The target was the ArnR1-like winged helix-turn-helix domain-containing protein of Flavobacterium dankookense.

Target sequence: MMIKQYIVYIIQMFNFKLKEMNYKIIILKIFKENQTLGVHKLDRLFHDVVDFSISWVPILQEMREENLVKKNGYEITKKGIEYLQKNSN

Starting nanobody, numbered sequentially along the chain: QVQLVESGGGLVQAGGSLRLSCAASGYTSDTSFLGWFRQAPGKEREGVAAMHLSIDLPLYADSVKGRFTISRDKGKNTVYLQMDSLKPEDTATYYCAALRNLFKKPTVSQWGQGTQVTVSS

Predicted complex (target, then binder):
């Protein structure tokens, strides 16, 4: 009982919001801020702020096709930096 | 283990600005966010803004979005809350918090002592 009440209280206190539909911005920020990045770290950081039902895999594939990140590895491009600057709050 | 010290509160007229600081000291390896919460008399403590330290990603409550800006100094474990266009409804004690999680089982590991912000009309 007390654990359930504490969890409900904390959820009310943590009613923060992200801009929905900014997943590319989140992924770009993860790439920019983390020099050593792999699949597990990307997944962990993405799901710190995005619901587990949302997969970053197809989003990253699209971002590589758009040249926001390089085709291989976890490296942001100049175009990706410009996108982040234009669309970041 | 981590210690949080807020500063920058005070009295200001509506429409004015204040800048809060939160200095974190001690061990912070299990902290994903530093954030700001506020509590007015007779009300529950509520989230205001938070910063994800590994992503450099700000989060805001709807009530302050566009008026408040959270930022941080990466070389110092310090976050700032720039509060612009202040309203009497922003009057509260503001607490800095270190958080392990925000969405999955949100957990505050430490609270600051609080700093008073009073907005007069």
């Amino acid at each position: 009982m007390m654990i359930k009440q504490y969890i409900v209280y904390i959820i009310q206190m943590f009613n923060f919001k992200l801009k929905e539909m900014n997943y590319k911005i989140i992924i770009l920020k993860i790439f920019k801020e983390n020099q050593t990045l792999g699949v597990h770290k990307l997944d962990r950081l993405f799901h710190d702020v995005v619901d587990f039902s949302i997969s970053w895999v197809p989003i990253l594939q699209e971002m590589r096709e758009e040249n926001l990140v390089k085709k291989n590895g976890y490296e942001i491009t100049k175009k990706g930096i410009e996108y982040l600057q234009k669309n970041s709050n | 283990q981590v210690q949080l010290v807020e500063s920058g509160g005070g009295l200001v007229q509506a429409g004015g600005s204040l800048r809060l600081s939160c200095a974190a000291s001690g061990y912070t390896s299990d902290t994903s966010f530093l954030g700001w919460f506020r509590q007015a008399p007779g009300k529950e403590r509520e989230g205001v803004a938070a910063m994800h330290l590994s992503i450099d990603l700000p989060l805001y409550a709807d009530s302050v979005k566009g008026r408040f800006t959270i930022s941080r100094d990466k070389g110092k474990n310090t976050v700032y809350l720039q509060m612009d266009s202040l309203k009497p409804e922003d009057t509260a004690t503001y607490y800095c918090a270190a958080l392990r999680n925000l969405f999955k089982k949100p957990t505050v590991s430490q609270w600051g002592q609080g700093t008073q912000v009073t907005v007069s009309s």

All structures and binding effects here were computed rather than measured, and may be mistaken.

The first mutant, S54N+D56Q+L59V, altered CDR2 of the starting nanobody, which served as the reference. Binder S54 had touched target L45 and N34, D56 had met target K29 and E33, and L59 had rested against target L18. Predicted affinity decreased sharply. N54 and Q56 kept their predecessors' contacts, but V59 left L18 for target M13, F14 and K17. Shortening the leucine may have unsettled this hydrophobic patch, although no substitution was tested alone.

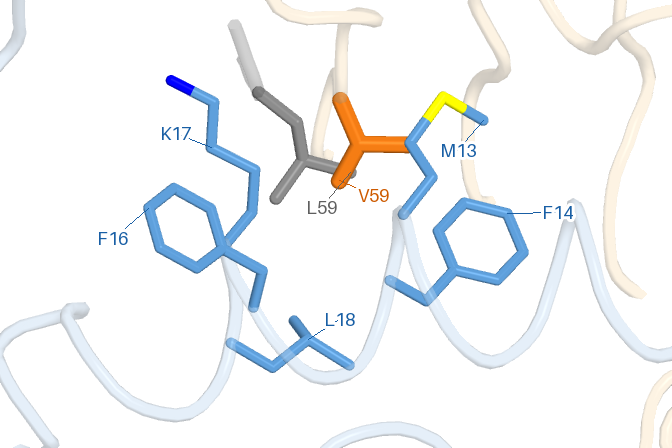
Binder L59V near target F14, K17 and L18, with the old side chain gray, the new one orange and target residues blue. The close-ups each come from a single predicted structure, whose polar contacts are dashed; some don't hold up in repeat predictions, and the text doesn't count them.

L57R+L102R+K104S reached into both CDR2 and CDR3. Binder L57 had lain against target L18, K29 and V49, L102 against F14 and F16, and K104 against F52. This mutant underperformed badly in silico and could not be placed reliably on the target. Arginine at 57 plausibly suited neither the hydrophobic residues nor the positive K29, but the three effects could not be separated.

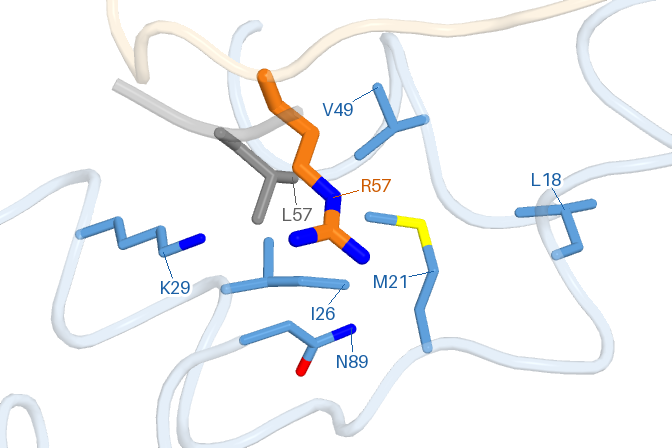
Binder L57R beside target L18, K29 and V49.

In L57F+L59V+L102I, three binder leucines became other hydrophobic residues. The first two had shared target L18, and the third had covered target F14 and F16. Predicted affinity decreased. In a shifted pose, F57 met target I26 and V49, V59 met F16, and I102 found no lasting partner. Neither CDR2 replacement reached L18, suggesting that shape mattered as well as hydrophobicity.

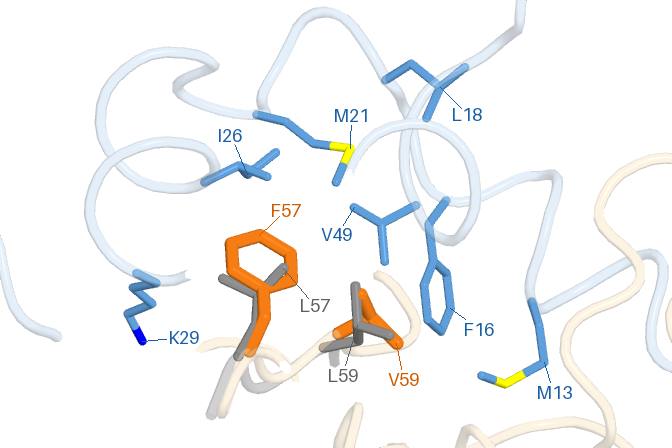
Binder L57F and L59V around target F16, L18, I26 and V49.

I55E+L57W+L102K replaced the same leucines at 57 and 102, along with CDR2 residue I55, which had nestled among target K29, I30, L45 and V49. A large decrease in predicted affinity followed, with no dependable model of the complex. Burying a carboxylate at 55 was probably costly, though the bulky tryptophan or the lysine could also have contributed.

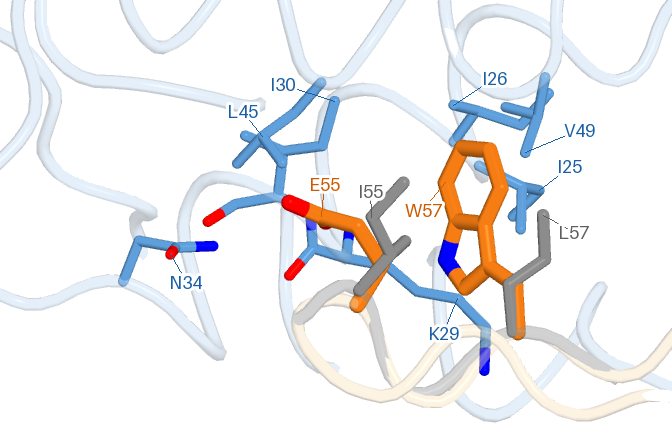
Binder I55E and L57W, overlaid on the reference pose, near target K29, I30, L45 and V49.

The single substitution L99F enlarged a CDR3 residue that had leaned on target F14. It outperformed the reference in silico and took its place. The pose shifted, bringing F99 and binder framework residue F37 against target I10, binder A50 against F14, and binder F103 against I11. Binder K104 lost target F52, and P106 lost F14. The aromatic ring apparently favored a better fit along the target's hydrophobic N-terminal stretch.

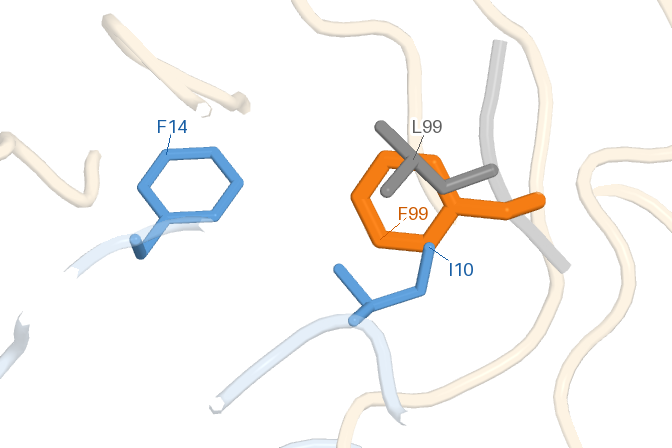
Binder L99F with target I10 and F14.

N101L, built on the L99F reference, replaced a CDR3 asparagine that only grazed target I10, H47 and D48. Predicted affinity decreased. L101 lay against the acidic D48, a poor partner for leucine, and the pose moved again. The contacts recently gained by binder F37, A50 and F103 disappeared, which may explain the decrease.

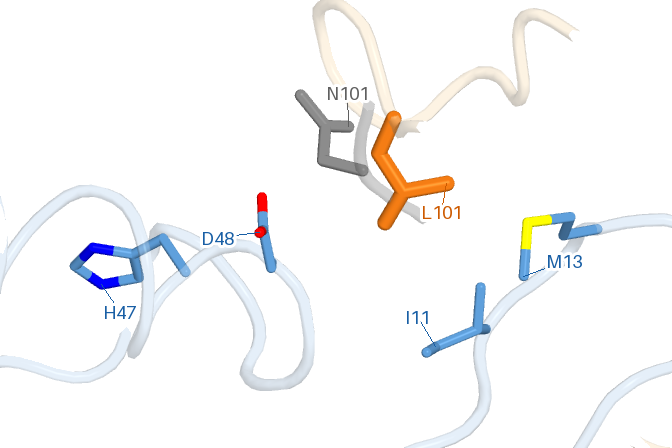
Binder N101L near target H47 and D48.

Next came D56K+L102W+V108T. Binder D56 had sat close to the like-charged target E33, and CDR3 residue V108 had brushed target I10. In this reference, L102 touched target I10, I11 and V49 and made a backbone hydrogen bond with I11. The mutant underperformed in silico. K56 formed a salt bridge with E33, but W102 lost the hydrogen bond and traded V49 for F14, while T108 made no stable contact. Binder I55 also lost V49. Together, these losses seemed to outweigh the new charge pair.

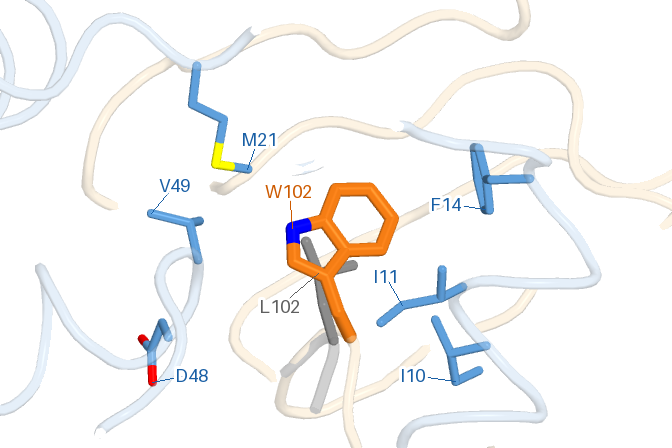
Binder L102W among target I10, I11, F14 and V49.

I55N+R100L+N101S changed the binder isoleucine beside target I30, L45 and V49, a CDR3 arginine near the like-charged target R44, and the loosely engaged N101. Predicted affinity decreased steeply, and no trustworthy pose emerged. As with I55E, a polar group at a hydrophobic site was a reasonable suspect, but again it had not been introduced alone.

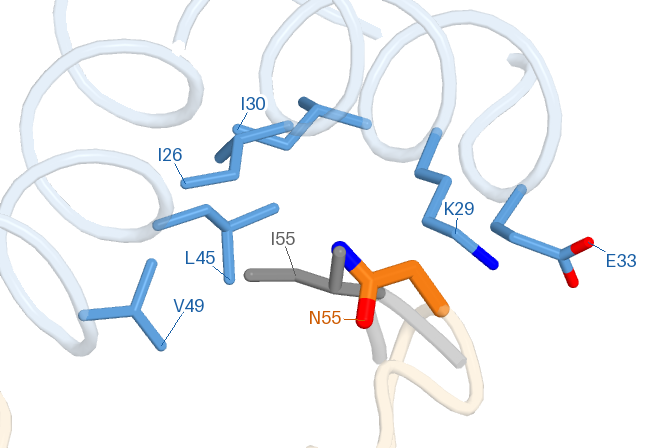
Binder I55N, overlaid on the reference pose, near target I30, L45 and V49.

P106D exchanged a CDR3 proline that now rested on target Y9 and I10. The mutant performed about as well as the reference in silico and was not retained. D106 only skimmed I10, while binder L102 gained a backbone hydrogen bond with that residue, perhaps offsetting the lost packing.

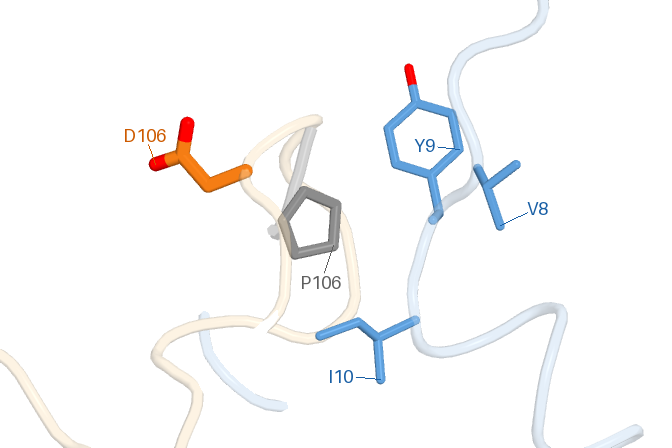
Binder P106D beside target V8, Y9 and I10.

I55Y tested on its own the binder position enclosed by target K29, I30, L45 and V49. It underperformed the reference in silico. Y55 reached target E33 and hydrogen-bonded to the backbone of L45, and binder R72 gained a salt bridge with E33. However, Y55 lost V49, and binder L57 lost K29. The new polar contacts apparently did not make up for the fit of isoleucine.

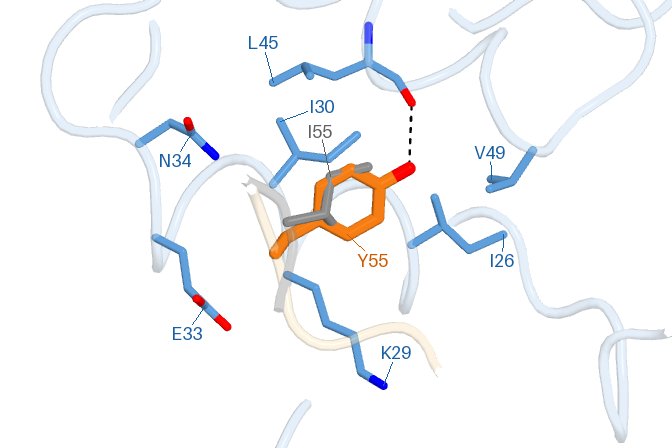
Binder I55Y among target K29, I30, E33, L45 and V49.

S54L+F103Y+K104D spanned two loops. Binder S54 had made a backbone hydrogen bond with target N34, F103 had touched target I11, L18, V49, V50 and D51, and K104 had scarcely reached target Y9. Predicted affinity was essentially unchanged, so the reference stood. L54 kept the bond and added target L45, Y103 lost only L18, and D104 stayed peripheral. Small gains and losses may have cancelled.

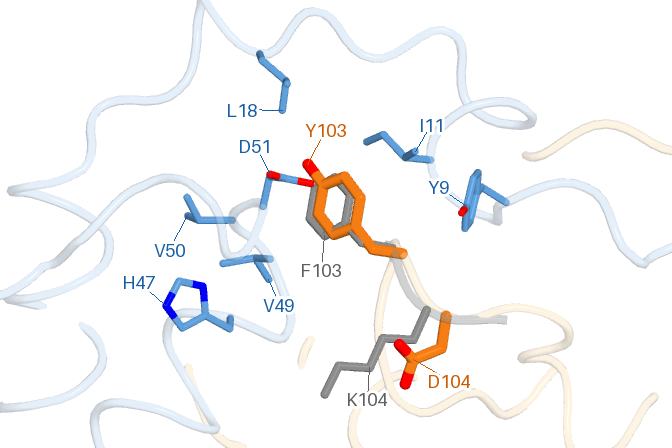
Binder F103Y and K104D near target Y9, I11, L18 and V49.

L102R+F103V+V108M lay entirely within CDR3. Binder L102 and F103 had both contacted target I11 and V49, among other residues, whereas V108 had only a glancing contact with target I10. Predicted affinity increased, and this mutant became the reference, carrying L99F with it. In a shifted pose, R102 lay against target Y9, V103 touched V8 and I10 and made a backbone hydrogen bond with V8, and M108 reached I10 and F14. Binder F33 gained target I11, while F37 and A50 moved to F16.

The rearranged loop probably matched the target's N-terminal stretch better, but no one substitution could be credited. L102R had also appeared in a mutant that underperformed badly in silico, so its effect had to be read in context.

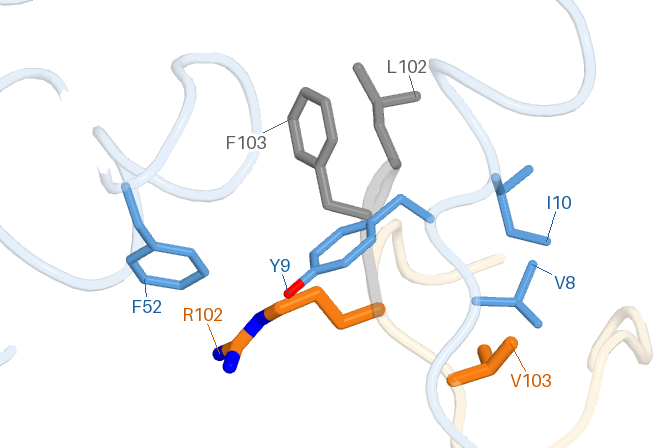
Binder L102R and F103V near target V8, Y9 and I10, with the old binder overlaid on the new pose.

L57I moved the branch point of a CDR2 side chain that touched target L18, I26, K29 and V49. Predicted affinity held about level, and leucine was kept. I57 retained only L18, while binder R102 gained a salt bridge with target D48 and a hydrogen bond to the backbone of H47. These distant gains may have compensated, though the contacts did not explain why they arose.

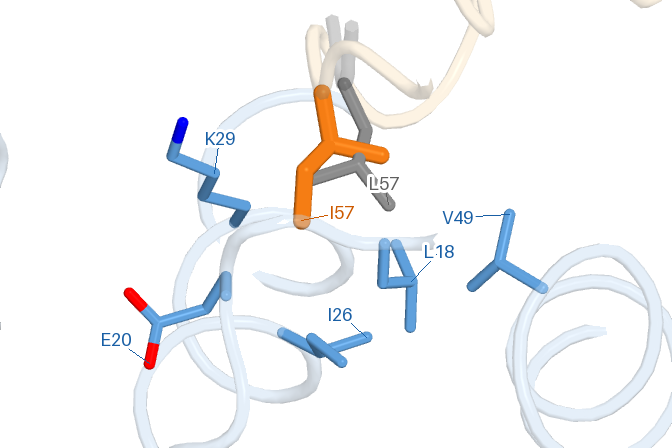
Binder L57I with target L18, I26, K29 and V49.

I55V trimmed one carbon from the binder side chain lodged among target K29, I30, L45 and V49. The mutant underperformed in silico. V55 touched only I30, and binder M108 lost target F14. Valine seemed too short to span the site, just as tyrosine had seemed too bulky for it.

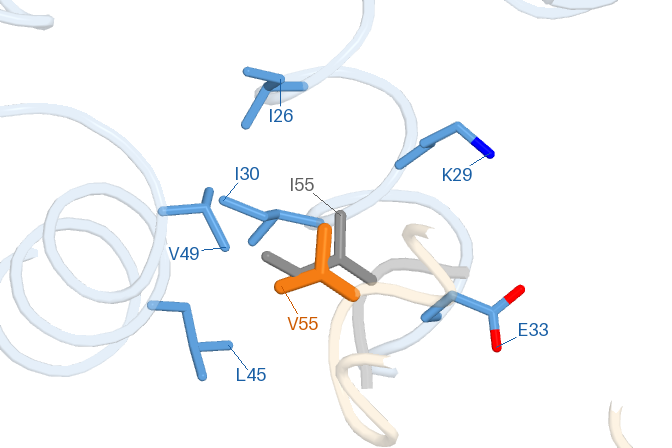
Binder I55V facing target K29, I30, L45 and V49.

F33L+D56N+R102E altered all three CDRs. Binder F33 had covered target I11 and V49, D56 had met target K29 and E33, and R102 had lain along target Y9. Predicted affinity decreased. N56 kept its contacts without the like charge near E33, but L33 only brushed target I7 and I10, and E102 had no consistent partner. Binder F99 also lost I11, and N101 lost a backbone hydrogen bond with I10. Looser packing around target I10 and I11 was a likely cause.

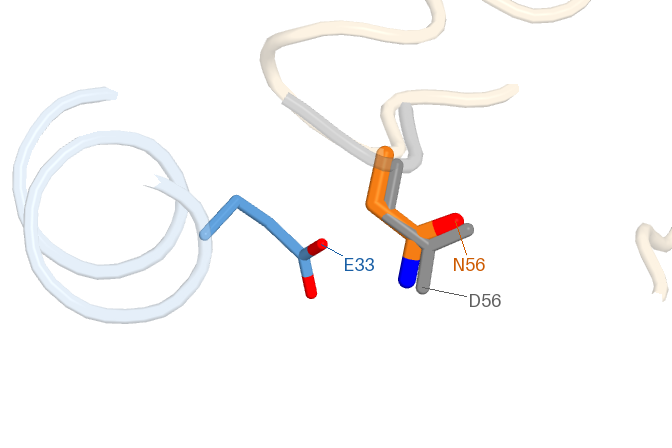
Binder D56N beside target E33.

L59I replaced a CDR2 leucine that by then contacted target I11, F16, K17 and L18 with its isomer. It underperformed the reference in silico. The pose shifted, leaving I59 against target F14 and L18. Binder F33 lost target I11, and F37 and A50 lost F16. Together with the L59V mutants, this suggested that branching close to the backbone fitted poorly here.

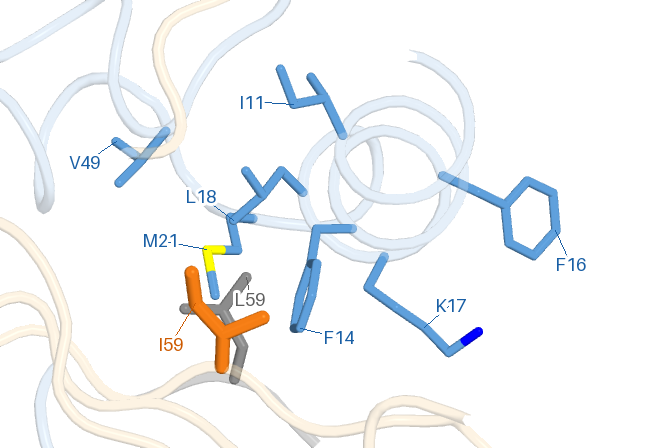
Binder L59I among target I11, F14, F16, K17 and L18.

The best design overall was L99F+L102R+F103V+V108M. It greatly outperformed the starting nanobody in silico, although its modelled interface was only moderately certain.

Final sequence: QVQLVESGGGLVQAGGSLRLSCAASGYTSDTSFLGWFRQAPGKEREGVAAMHLSIDLPLYADSVKGRFTISRDKGKNTVYLQMDSLKPEDTATYYCAAFRNRVKKPTMSQWGQGTQVTVSS

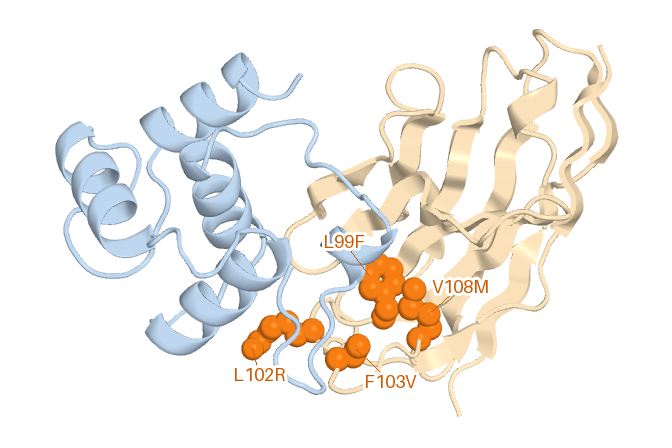
The final complex, with the target pale blue, the binder pale orange and side chains that differ from the start as orange spheres.

The predictions favored a binder that covered two largely hydrophobic areas of the target. At target I30, L45 and V49, they preferred isoleucine at binder 55, with leucine or isoleucine beside it at 57. Along the target's stretch from V8 to L18, they preferred phenylalanine at 99 and leucine at 59, supported by F33 and F37. The combination of R102, V103 and M108 was favored as a set, and asparagine at 101, which hydrogen-bonded to the target backbone in the final model, was preferred to leucine. Polar contacts persisted from the start, joining binder H52 to target D48, Y60 and D62 to K17, and K74 to E33.

The predictions argued against valine or tyrosine at binder 55 and isoleucine at 59. Less directly, they disfavored polar residues at 55, arginine or aromatics at 57, and valine at 59. No mutant that removed the negative charge at 56 increased predicted affinity, though each carried other substitutions. Overall, well-fitted hydrophobic side chains appeared to count for more than an added salt bridge or hydrogen bond.